A patch of protein that mixes greasy and charged side chains poses an awkward problem: a binder has to cover the first kind without stranding the second away from water. On the PH domain of tag-77, a FYVE, RhoGEF and PH domain-containing protein from Caenorhabditis elegans, the site set methionine, leucine and proline on strands, among glutamates, basic residues and a serine-rich loop.

Target sequence: NVLEPGRVLIRQSEVMKQTRKELQPRYLVLFTDYLWICRVSSSGQFDINRSYRIPLEYMKFERMEEDERIRCLQIRSRVKSALIIFSSEKERNQWTDDLTKAQY

Starting nanobody (VHH): EVQLVESGGGLVQPGRSLTLSCAASGFTSSNDGMGWYRQAPGKQRELVAAIINDFTYYADSVKGRFTISRDNAKNSIYLQMNSLRPEDTALYYCARGGFFRSSSGENYWGQGTQVTVSS

Here is the predicted structure of the unmutated complex.
Amino acid sequence: NVLEPGRVLIRQSEVMKQTRKELQPRYLVLFTDYLWICRVSSSGQFDINRSYRIPLEYMKFERMEEDERIRCLQIRSRVKSALIIFSSEKERNQWTDDLTKAQY
Amino acid sequence: EVQLVESGGGLVQPGRSLTLSCAASGFTSSNDGMGWYRQAPGKQRELVAAIINDFTYYADSVKGRFTISRDNAKNSIYLQMNSLRPEDTALYYCARGGFFRSSSGENYWGQGTQVTVSS
């Protein structure tokens, strides 16, 4: 459910989630209270029923400083961690700003 | 000046192989990903394969048949295409930047190299 009362969409982006040797398409969706990591359907739409939903209260994130990882953000939570690759360093930095603001 | 130059396309019979090459020049950073898109007549451009920091993506339609590789010393990527099928017929573009199915305007693009698979 994307549009629950009292929940506000802040930002969404198509991203890649990095696993051992593979990249997996995902949509990253930031709400005022949650970060959702959604699978991409065969039609190219994000699938809210197949999503990882992380409360911002329990979430931590860290920018990667190496040159080859300037588009990456490490997400850590009590139930799931994910390495996210954005389309650009600029987009990664915008997300970092928004996540910081949403947590405080 | 930023350039991406594709080569290696051609006309081949089904079941045969081709290797595409893409040389990049004029970029100041080596940390961007590179990849291959293709566009068949009357269809939308689709991402075929990408390599970012030695991690790879392949479209389901090409997994197991195509292999992307990178030579950082030559600032080049390659696409080994095995077991080619008529549905692989398309103009193949090299790209550098973001590699997402819905990406628009964020990539640098080459001019494309034609691959035609027919009897």

Every structure and binding effect described here came from computation rather than measurement. Residues are numbered sequentially along each chain, not by an antibody scheme. All substitutions were in the binder, and each mutant was compared with the best design so far.

## G33V

Valine in place of CDR1's G33 gave a predicted loss. The glycine had only grazed target R71, and the mutant could not be placed reliably. There may have been too little room for a branched side chain.

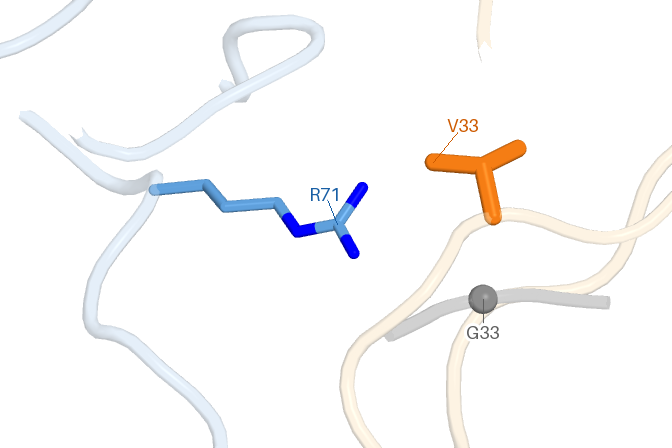
G33V near target R71, with the old residue in gray, the new in orange and the target's in blue. Only one of the repeated predictions is pictured each time, with dashes for its possible hydrogen bonds; some don't hold up in repeat predictions, and the text doesn't count them.

## F55R

In CDR2, F55R underperformed in silico. The phenylalanine had rested against target Q18, R20, K21 and L23, whereas the mutant's binding mode was uncertain. A positive charge plausibly sat badly beside two basic residues.

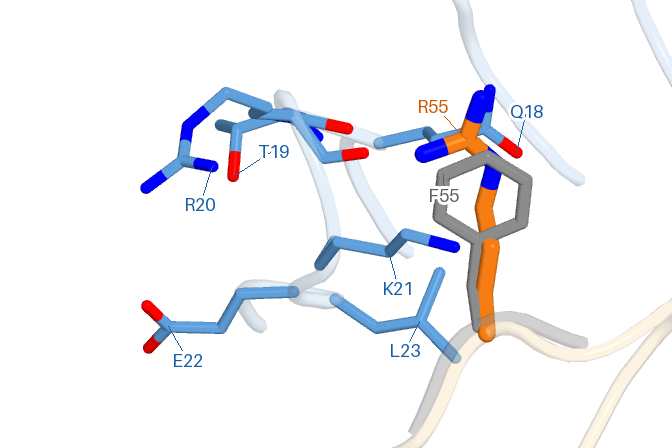
F55R laid onto the earlier pose, with target Q18, R20, K21 and L23.

## S102R

Predicted binding was reduced by S102R in CDR3. Serine had hydrogen-bonded to target E14 through both backbone and side chain. Arginine can pair with glutamate, but no convincing complex emerged, perhaps because it was too long for this spot.

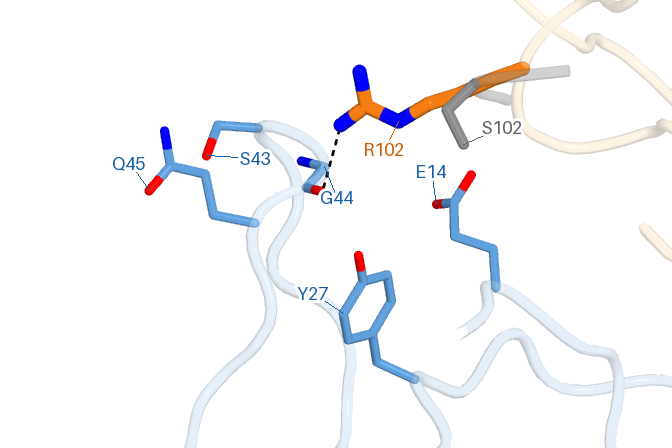
S102R with target E14, Y27 and S43 to Q45.

## D32Y

The CDR1 mutant D32Y was inferior by the score. Aspartate had made only marginal contact with target R71, and the tyrosine version had no dependable pose. Losing a negative charge near that arginine may have mattered.

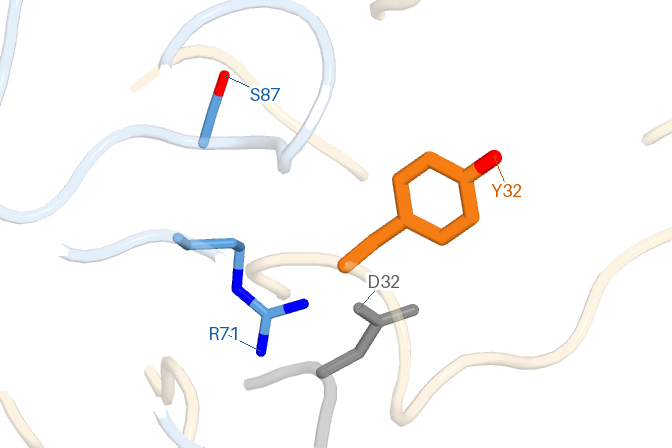
D32Y beside target R71 and S87.

## T56I

With T56I in CDR2, the modelled interface deteriorated. Threonine had shared a backbone-to-backbone hydrogen bond with target L23. Isoleucine has the same backbone groups, so that contact did not explain why the mutant's placement became uncertain.

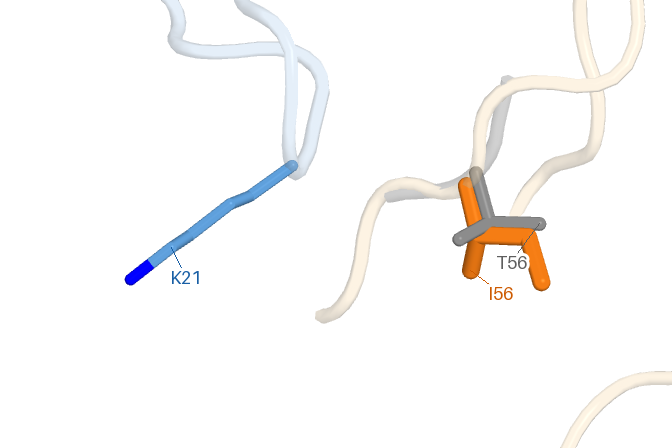
T56I near target K21.

## G98T

G98T, in CDR3, brought a predicted loss. Glycine had lightly brushed target R71 and S87. Threonine added a small, branched, polar side chain, but left no trustworthy model to show what it did there.

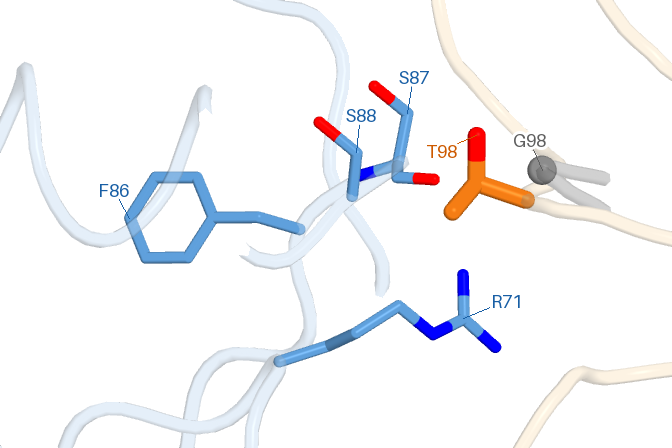
G98T laid onto the earlier pose, with target R71 and F86 to S88.

## Y57R

Replacing CDR2's Y57 with arginine reduced predicted binding. Tyrosine had lain against target L23 and P25, while the mutant found no clear docking position. A charged group was probably a poor partner for that nonpolar pair.

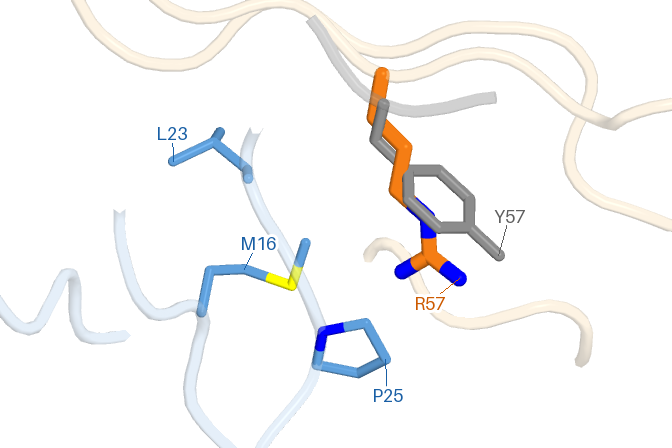
Y57R with target M16, L23 and P25.

## Y57L

Leucine at the same position also underperformed in silico. Tyrosine's packing against target L23 and P25 gave way to an unresolved binding mode, suggesting that hydrophobicity alone could not stand in for the flat ring.

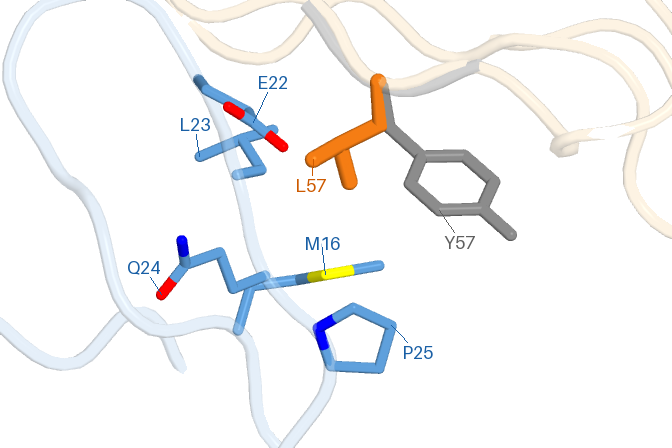
Y57L laid onto the earlier pose, with target M16 and E22 to P25.

## R101K

Predicted binding was essentially unchanged by R101K in CDR3, and arginine was kept. Its backbone had hydrogen-bonded to target E14, which lysine scarcely reached. Preserving the positive charge may have been enough at this stage.

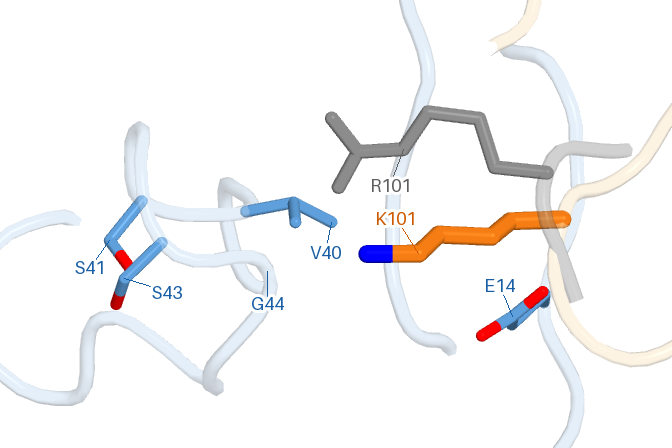
R101K with target E14, V40, S41, S43 and G44.

## I52L

The modelled interface deteriorated when CDR2's I52 became leucine. Isoleucine had leaned on target L23, and its isomer yielded no reliable complex. Since the two share size and hydrophobicity, the position of the branch probably mattered.

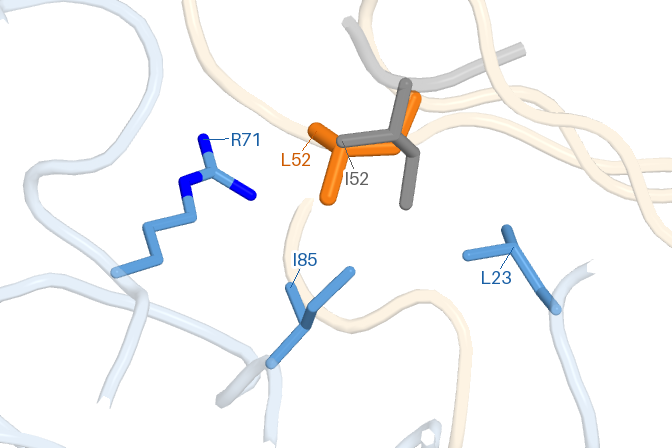
I52L with target L23, R71 and I85.

## F100E

F100E in CDR3 was inferior by the score. The ring had covered target E14, V15, M16 and S87; with glutamate, the nanobody's position was in doubt. Lost packing and repulsion from target E14 were both plausible causes.

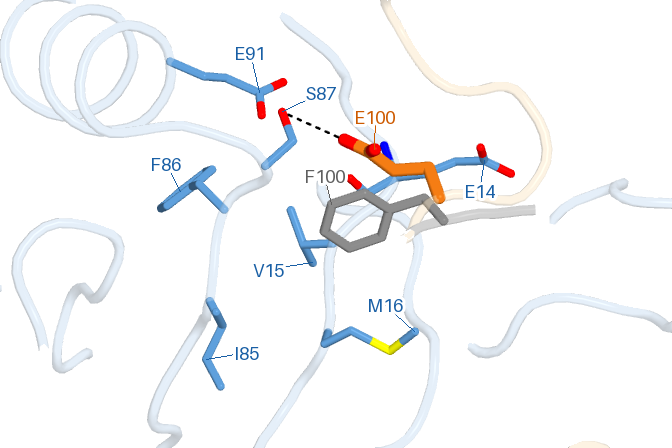
F100E with target E14, V15, M16, S87 and E91.

## Y57W

Tryptophan at CDR2 position 57 produced a predicted loss. No well-defined arrangement replaced tyrosine's contacts with target L23 and P25. Together with the arginine and leucine mutants, this suggested a preference for tyrosine's particular shape, or possibly its hydroxyl.

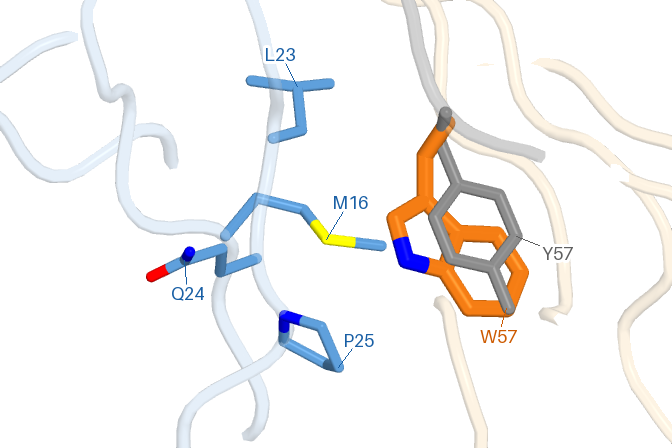
Y57W with target M16, L23, Q24 and P25.

## N53D

In CDR2, N53D reduced predicted binding. Asparagine had touched target E68 and hydrogen-bonded to its backbone, but the mutant lacked a credible pose. Aspartate gives up the amide's hydrogen-bond donor and brings a negative charge toward a glutamate, either of which could have hurt.

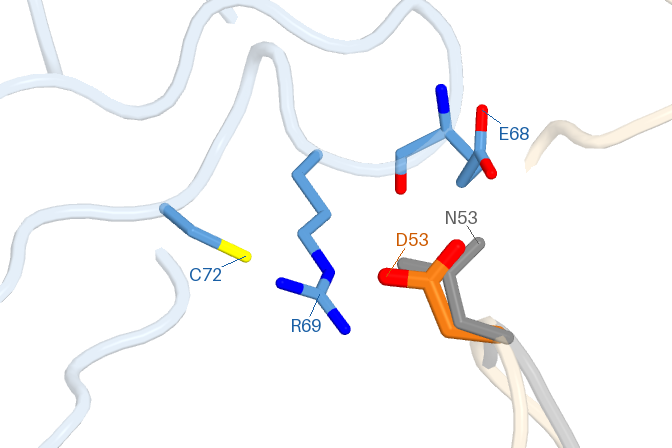
N53D laid onto the earlier pose, with target E68, R69 and C72.

## F55L

F55L in CDR2 gave a large predicted gain and replaced the starting nanobody as the best design so far. Leucine retained phenylalanine's contacts with target Q18, K21 and L23, dropping the one with R20. Given the arginine result, a compact, uncharged side chain seemed to suit target L23 and the carbon stems of its polar neighbours.

The interface also shifted elsewhere. In the binder's framework, E46 now packed against and hydrogen-bonded to target S42, and L47 formed a backbone-to-backbone bond with that same serine. Meanwhile, binder F100 lost contact with target M16, and binder S102 lost its backbone bond to target E14. Part of the gain may therefore have come from the nanobody settling differently.

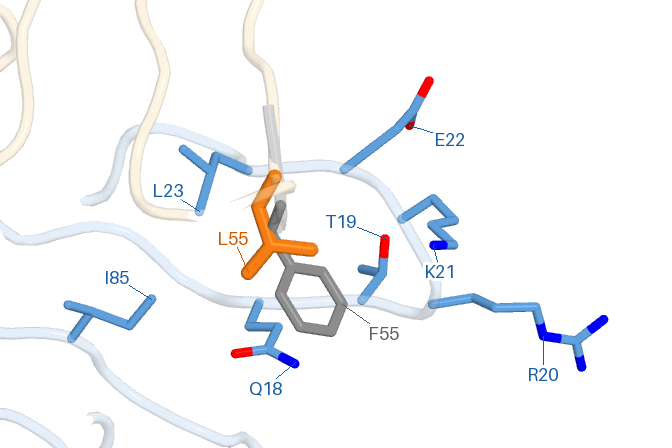
F55L with target Q18, R20, K21, L23 and I85.

## D32F

Added to the F55L design, the CDR1 substitution D32F underperformed in silico and was dropped. Like aspartate, phenylalanine only skimmed target R71. Binder F100 gained contacts with target P25 and V40, and binder R101 a salt bridge to target E14, so the contacts did not explain the loss. As with D32Y, removing the negative charge was a possible cause.

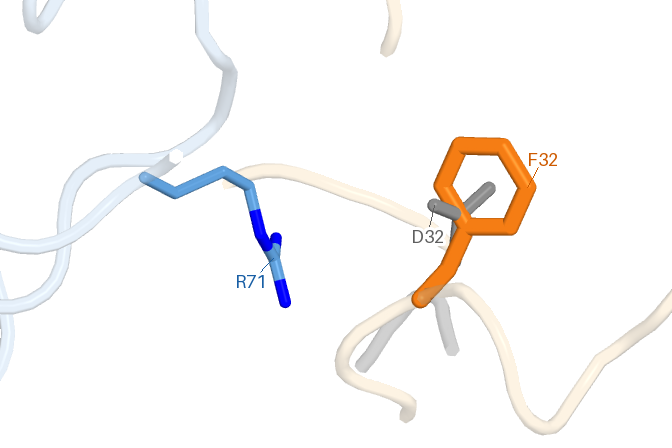
D32F beside target R71.

## G98I

On the F55L background, G98I in CDR3 greatly improved predicted binding and was carried forward. Glycine had made no consistent contact in that design, whereas isoleucine packed against target M16. Binder T56 also gained a backbone-to-backbone bond with target K21, and binder R101 came to rest on target F46.

A hydrocarbon side chain probably filled open space beside the methionine. The smaller, more polar threonine might have done that poorly, although it was tried before F55L, so the backgrounds differed too.

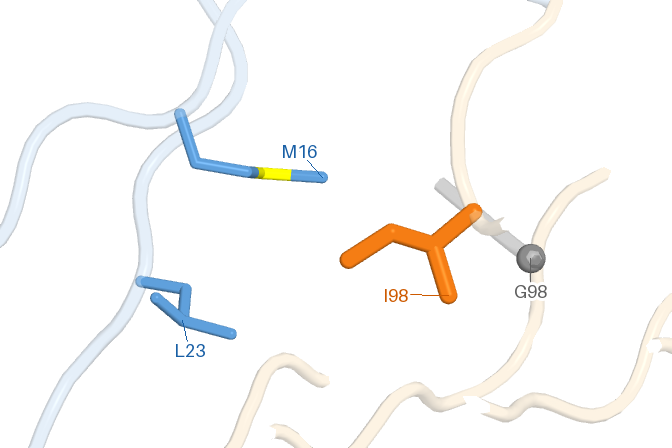
G98I with target M16 and L23.

## The resulting design

The best design overall carried F55L and G98I, and was far superior to the start by the score, with a confidently predicted interface.

Final sequence: EVQLVESGGGLVQPGRSLTLSCAASGFTSSNDGMGWYRQAPGKQRELVAAIINDLTYYADSVKGRFTISRDNAKNSIYLQMNSLRPEDTALYYCARGIFFRSSSGENYWGQGTQVTVSS

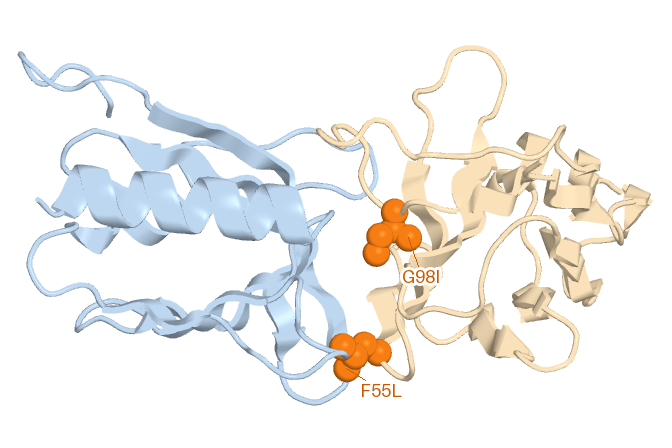
The whole final complex, with the target in pale blue, the binder in pale orange and the F55L and G98I side chains as orange spheres.

## What this target wants

The predictions favored well-fitted nonpolar side chains on the target's strands. Binder I52, L55 and Y57 converged on target L23, with Y57 also reaching target P25, while binder I98 and F99 covered target M16. Shape appeared to count: among the residues tried, isoleucine was preferred at 52 and 98, leucine at 55 and tyrosine at 57.

Polar contacts surrounded this core. Backbone hydrogen bonds tied binder T56 to target K21 and L23, binder F100 and R101 to target E14, and binder N31 to target R71. The binder's E46 and L47 held target S42, and its D54 and K63 formed salt bridges with target K21 and E22 respectively, though none of those four binder positions was varied.

The predictions disfavored charges in place of the binder's packing residues at 55, 57 and 100, an acid at 53, aromatic rings at 32, valine at 33, isoleucine at 56 and arginine at 102. Overall, they favored a snug hydrophobic fit around target L23 and M16, with the binder's small and polar residues nearby left in place.